Scientist: The target is a DUF3757 domain-containing protein from Pseudomonas: MHKLLILSAFTTLAYAGGALADSCPNASDITQKPMGQGFAYTAPGGWSGDNPVADEGDIKSFKFTAVKLNTEVALCDFEGSGPMAGARLALREAKTPDQGDWKDGFCKSGSNNPQDCTFK

The starting binder is a nanobody, numbered sequentially along its chain: QVQLVESGGGLVQAGGSLRLSCAASGRDFSIFNMAWFRQAPGKEREFVAAVYWGGITFYADSVKGRFTISRDNAKNTVFLQMNSLKPEDTAVYYCAAMPPDYVSIHAWAFDYWGQGTQVTVSS

A model of the two together, with the target as the first chain:
């Protein structure tokens, strides 16, 4: 009498909860307002920052380069065409690393694609 | 990496002056954006002044005309000259640094911090 071996492979084709993972805003979605000196920056999802020494055109040179996650804030780094042209945008929410080359809450992007460094 | 040590705090009467110093250690101090922040009891840490890479300065409105930030790269030091002090200037003053790749006035954007020096302005 053969014992029927029920191999329950739980193939959870998880719709990975990672479909809800966040990333930094795209550089093209950043908008600016004058702030007396320099510019304030915002992006969809509640991201904000500023650069008090920025020129009006610097925003067009923005490229996403990195994410830094602290216990209370997520930081998205955008480099501009010169050393003082970039901005760091913040979201005051606790986030944890998801996909990417994360080390100690830090993830660099070589392709300038925010999806290189996801978090939740 | 950068270490920052503040000095020059103390007790001063309203209308008086103090000069804060921030000694930085590490390579390439001249390439860092440097700032002073302050924190009064029960308040969030607030921006006071910055000297960015290239020597450009920026001040909070509450200190314009009274405070002067400067840097001496040969001495690896940042200064805050505080004149016409008021009781509302009472706080712990922090030196902070960030790389030149981005610029900000927000405390969360700075990577390196000193331990602070107390400034107390009596009426």

Colleague: All the structures and binding changes here are computed predictions, not measurements.

Scientist: The first trial pairs Tyr52→Val with Ala109→Trp. Binder Tyr52 rests on target Pro52 and Val53, while Ala109 touches target Arg88 and hydrogen-bonds to it through the backbone. Does the variant gain or lose affinity?

Colleague: It loses predicted affinity, so the starting design remains our baseline. No reliable bound structure emerges. Shrinking an aromatic contact could hurt, as could crowding a small site, but the edits can't be separated.

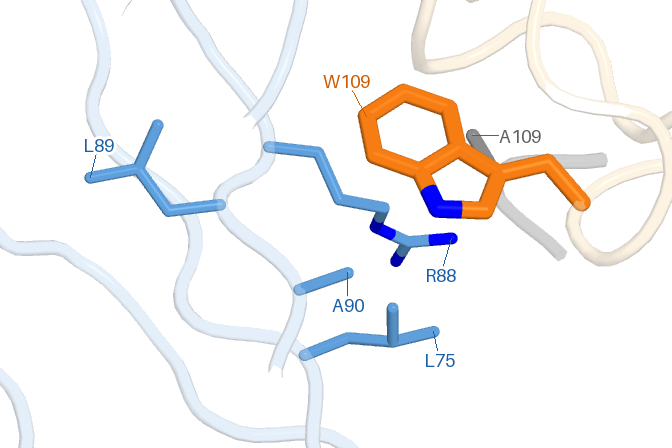
Ala109→Trp near target Leu75, Arg88 and Ala90, with the old side chain gray, the new one orange and target residues blue. In every panel, a dashed line is a polar contact in that particular model; only those that persist from model to model count as bonds in the text.

Scientist: Binder Ile56 lies against target Val53 and Met84, and Ser104 grazes target Asp50 and Pro52. Does Ile56→Thr with Ser104→Ile strengthen binding?

Colleague: No, predicted binding gets weaker, and the baseline stays. The binder's placement is too uncertain for contacts to explain the loss or single out either edit.

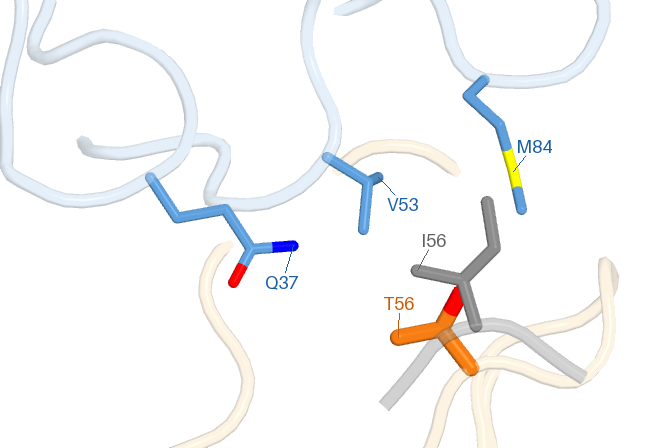
Ile56→Thr with target Gln37, Val53 and Met84.

Scientist: Asp101, in the binder's CDR3 loop, sits against target Glu79, which is also negative. Where does Asp101→Arg stand relative to the baseline?

Colleague: Far ahead in predicted binding, and it becomes the baseline. Arg101 forms a salt bridge with target Glu79 and hydrogen-bonds to the backbone of target Gly80. The backbones of binder Arg101 and Val103 also bond to that of target Gly86, although binder Tyr102 loses its hydrogen bond to target Arg88. Turning repulsion into attraction probably lets CDR3 settle against this part of the target.

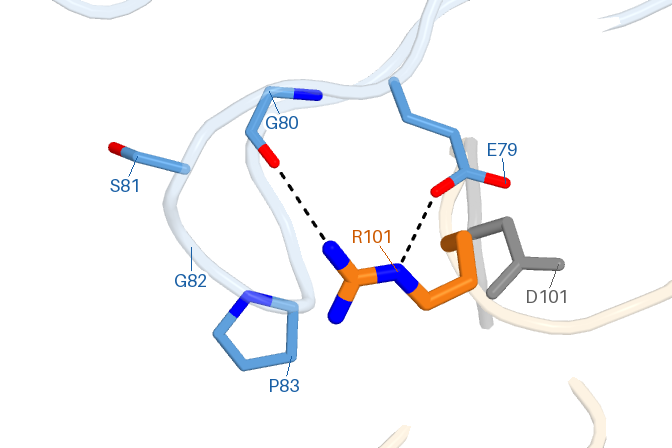
Asp101→Arg with target Glu79, Gly80 and Pro83.

Scientist: Next is Ala109→Leu, where the alanine's backbone hydrogen-bonds to target Arg88. Would you keep it or drop it?

Colleague: Drop it; predicted binding suffers badly. Leucine touches target Arg88, but the hydrogen bond goes, as do the backbone bonds to target Gly86 and binder Trp108's contact with target Leu75. Extra bulk here seems to displace the loop, which would also fit the earlier trial containing tryptophan.

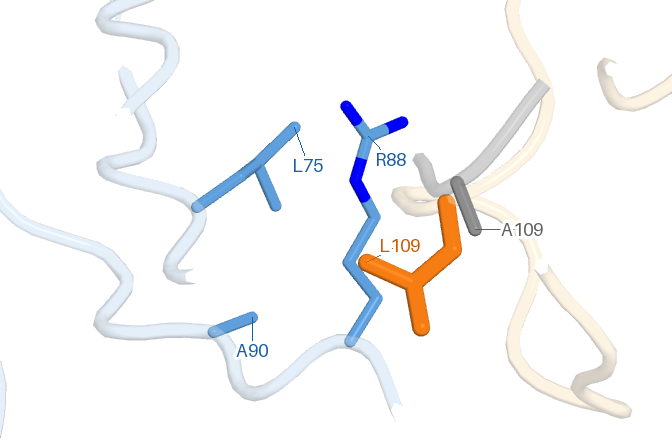
Ala109→Leu with target Leu75, Arg88 and Ala90.

Scientist: In this baseline, Ile56 in CDR2 contacts target Met84. Does the Ile56→Ser variant bind more tightly or more loosely?

Colleague: Neither; it is predicted to bind about as well, and the baseline keeps isoleucine. Serine touches target Val53 instead. Since a small polar residue serves about equally, this position apparently doesn't need a large hydrophobic side chain.

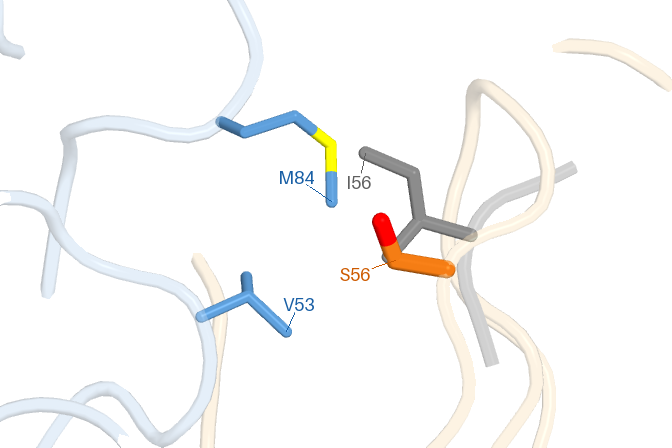
Ile56→Ser with target Val53 and Met84.

Scientist: Phe58, also in CDR2, leans on target Gln37 and Pro52. With Phe58→Pro, does the binder still hold on as well?

Colleague: No, it is predicted to hold on far less well, so phenylalanine stays. Proline makes no lasting contact, and the binder also loses contacts with target Pro83 and Leu75, plus Val103's bond to target Gly86. Removing the ring likely costs packing, and proline, with its constrained backbone and missing amide hydrogen, may distort this stretch too.

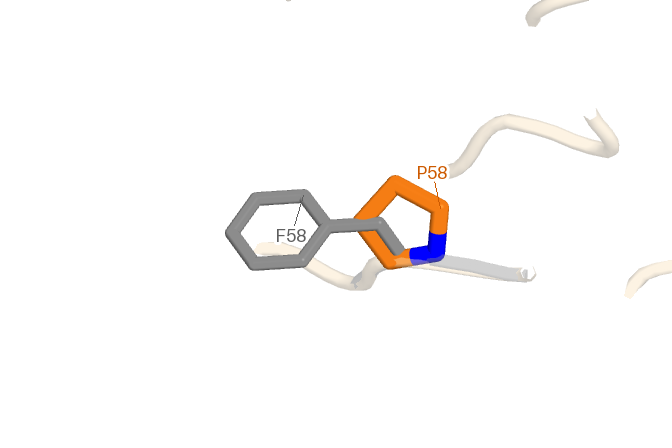
Phe58→Pro with the old binder laid onto the new pose and no target residue close enough to draw.

Scientist: Phe58→Val replaces that same ring beside target Gln37 and Pro52. Does it gain or lose affinity?

Colleague: It loses predicted affinity and isn't carried forward. Valine reaches target Pro52 but not Gln37. Contacts shift in CDR3 as well: binder Ile105 gains a backbone bond to target Asp50, while Val103 loses its bond to target Gly86. Valine is hydrophobic, but may be too short to fill the ring's space.

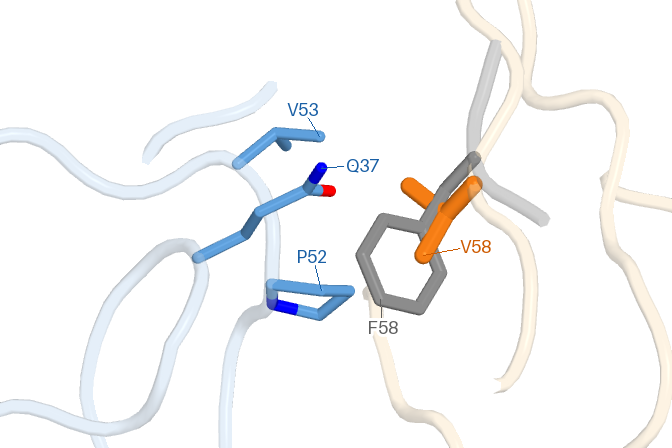
Phe58→Val with target Gln37, Pro52 and Val53.

Scientist: Now take Ser104→Thr with Asp111→Glu. Binder Ser104 only brushes target Asp50 and Pro52, and Asp111 forms a salt bridge with target Arg88. Where does this pair stand?

Colleague: Far behind the baseline in predicted binding, so neither edit stays. Thr104 hydrogen-bonds to target Asp50 and Glu111 keeps the salt bridge, but the backbone bonds to target Gly86 vanish, and binder Val103 leaves target Met84. These slightly larger side chains may push the loop out of position, though either could be responsible.

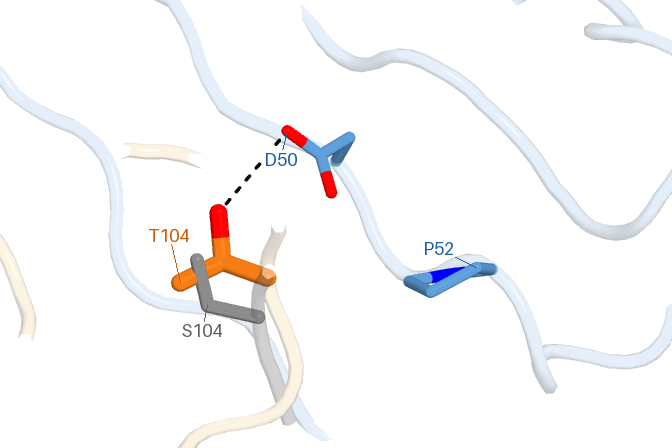
Ser104→Thr with target Asp50 and Pro52.

Scientist: Binder Tyr102 lies across target Asp77, Gly86, Ala87 and Arg88. Would you keep or drop Tyr102→Asn?

Colleague: Drop it; modelled binding suffers. Asparagine retains only the contact with target Arg88, and its neighbours Arg101 and Val103 lose their backbone bonds to target Gly86. A broad ring probably covers this surface and braces the loop in a way a short amide cannot.

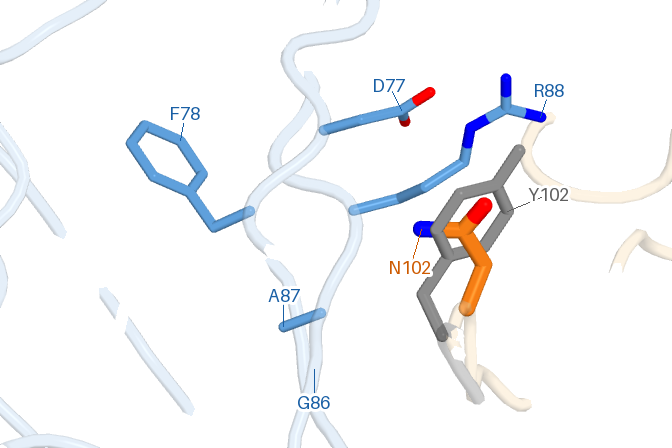
Tyr102→Asn with target Asp77, Gly86, Ala87 and Arg88.

Scientist: Consider Phe58→His with Trp108→Arg. Phe58 touches target Gln37 and Pro52, and Trp108 covers target strand residues Leu75, Arg88 and Ala90. Is binding tighter or looser?

Colleague: Looser, by the prediction, so the baseline stands. His58 keeps both contacts and adds a hydrogen bond to target Gln37. Arg108 touches target Val73 and Ala90 but sits close to target Arg92. A positive charge on a largely hydrophobic patch, beside another positive charge, is a plausible cost, although this trial doesn't isolate it.

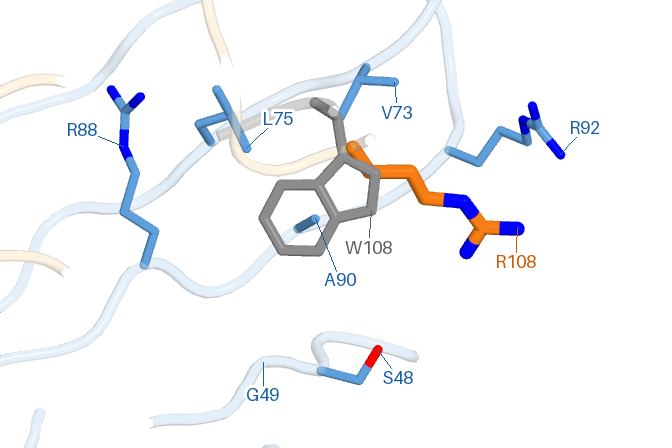
Trp108→Arg with target Val73, Leu75, Ala90 and Arg92.

Scientist: Back to the ring on target Gln37 and Pro52: does Phe58→Leu strengthen binding?

Colleague: No, predicted binding stays about the same, and Phe58 remains. Leucine touches only target Pro52, just as valine does, so that contact doesn't explain their difference. Leucine's greater reach may make it a better stand-in for the ring.

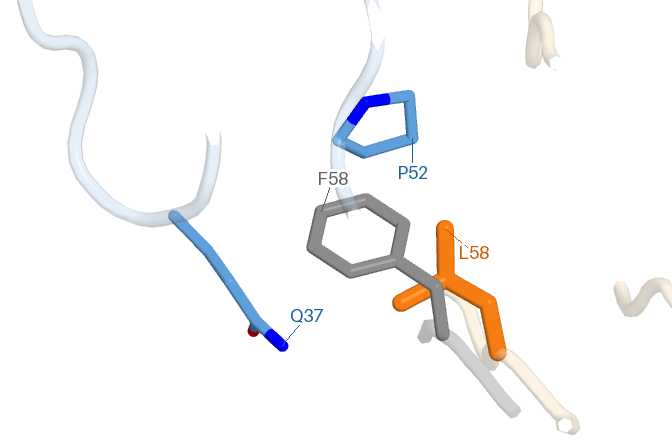
Phe58→Leu with target Gln37 and Pro52.

Scientist: Trp108→Leu changes the CDR3 residue lying on target Leu75, Arg88 and Ala90. Does the binder still hold on as well?

Colleague: Yes, and even better in the prediction, making this the baseline. Leu108 contacts target Val73, Ala90 and Arg92. Binder Pro99 now meets target Arg88, and Ser104 and the Ile105 backbone hydrogen-bond to target Asp50, though Val103's bond to target Gly86 goes. Those Asp50 bonds also appear in losing variants, so the likelier explanation is that a compact, uncharged side chain suits this patch.

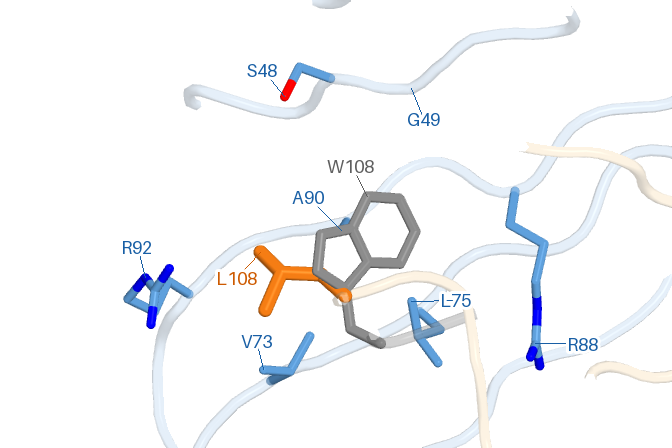
Trp108→Leu with target Val73, Leu75, Ala90 and Arg92.

Scientist: Binder Tyr102 now hydrogen-bonds to target Thr65 and touches target Asp77, Phe78, Glu79, Ala87 and Arg88. Val103 meets target Asn51, Pro52 and Met84. Does Tyr102→Phe with Val103→Pro gain or lose affinity?

Colleague: It gains predicted affinity, and both edits join the baseline. Phe102 lies on target Asp77, Gly86, Ala87 and Arg88, and Pro103 on target Asn51, Val53 and Met84. The ring seems to work without its hydroxyl, and proline may stiffen the loop in a useful shape, but neither edit can take the credit alone.

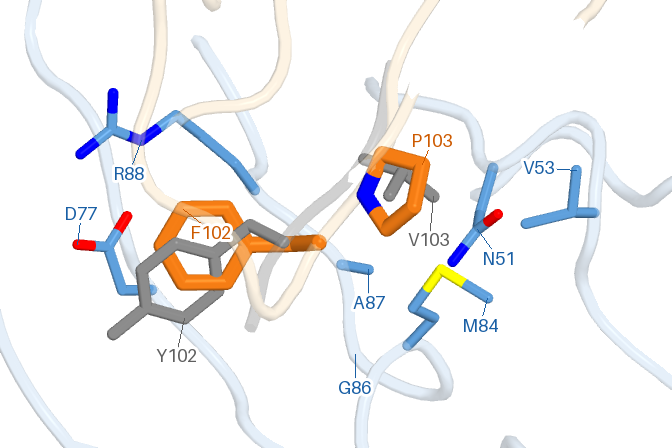
Tyr102→Phe and Val103→Pro with target Asn51, Val53, Asp77, Met84 and Arg88.

Scientist: Binder Arg101 still pairs with target Glu79 and bonds to the target backbone at Gly80 and Gly86. Would you keep or drop Arg101→Thr?

Colleague: Drop it; computed binding falls steeply. Threonine has no stable contact with the target, and binder Phe102 shifts off target Arg88 toward Phe78, Glu79 and Ala85. Merely avoiding a negative charge seems insufficient here; arginine's reach and positive charge probably both matter.

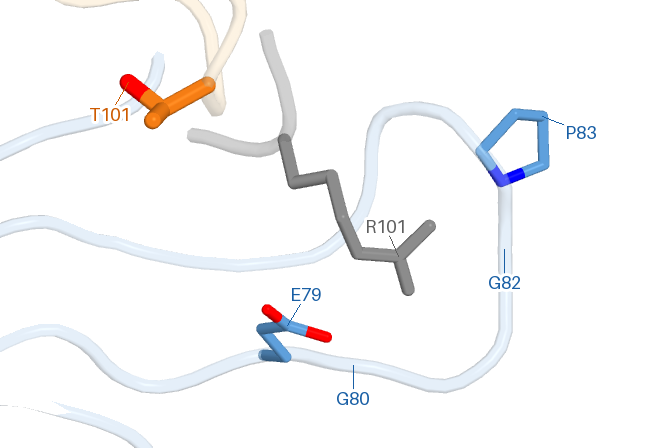
Arg101→Thr with target Glu79, Gly80 and Pro83.

Scientist: Arg101→Leu replaces that same partner of target Glu79, Gly80 and Gly86. It comes with Ile105→Gly, where isoleucine touches target Pro52 and its backbone bonds to target Asp50. Is binding tighter or looser?

Colleague: Much looser, as modelled, so both edits are discarded. Leu101 only skims target Asp77 and Arg88. Gly105 keeps the backbone bond but loses the packing against target Pro52. Losing arginine's polar contacts is a likely cause, as with threonine, though glycine's flexibility may add to the damage.

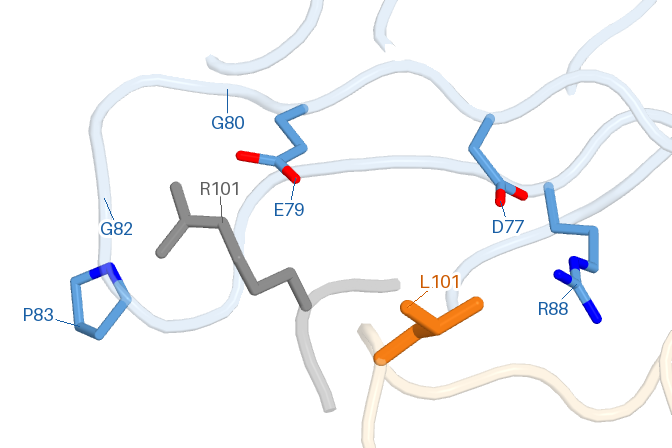
Arg101→Leu with target Asp77, Glu79, Gly80 and Arg88.

Scientist: Which design is best overall?

Colleague: The one carrying Asp101→Arg, Tyr102→Phe, Val103→Pro and Trp108→Leu. It has a confidently modelled interface and is predicted to bind far better than the start: QVQLVESGGGLVQAGGSLRLSCAASGRDFSIFNMAWFRQAPGKEREFVAAVYWGGITFYADSVKGRFTISRDNAKNTVFLQMNSLKPEDTAVYYCAAMPPRFPSIHALAFDYWGQGTQVTVSS

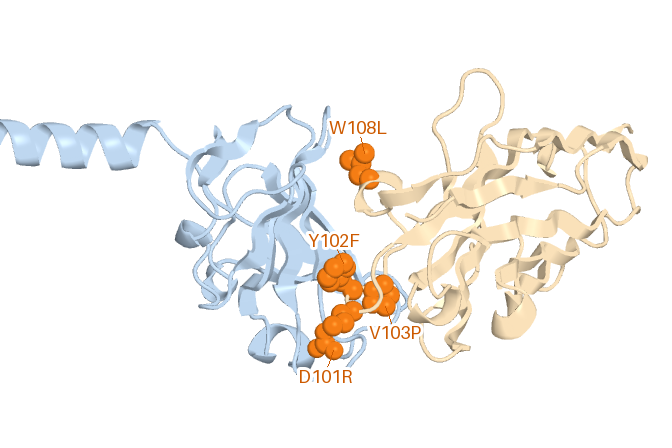
The final complex, with the target pale blue, the binder pale orange and side chains that differ from the start as orange spheres.

Scientist: What does this target want from a binder?

Colleague: The predictions favor an interface carried mainly by CDR3. The clearest preference is arginine at binder position 101, reaching target Glu79 and the nearby backbone. Beside it, they favor an aromatic ring at 102 over target Asp77, Ala87 and Arg88, with phenylalanine and a proline at 103 supported as a pair. Leucine at 108 suits the patch around target Val73 and Ala90.

The best design also keeps the small Ala109 and acidic Asp111 against target Arg88, while Ser104 and the Ile105 backbone bond to target Asp50. In CDR2, it retains Tyr52 on target Pro52 and Val53. Binder position 58 favors a sizeable hydrophobic residue, phenylalanine or leucine, whereas 56 tolerates serine.

The predictions argue against aspartate or threonine at binder position 101, asparagine at 102, bulk at 109, and proline or valine at 58. With less certainty, they disfavor a positive charge near target Arg92. They also caution against judging an edit by a new hydrogen bond, since a variant can gain one and still lose predicted affinity.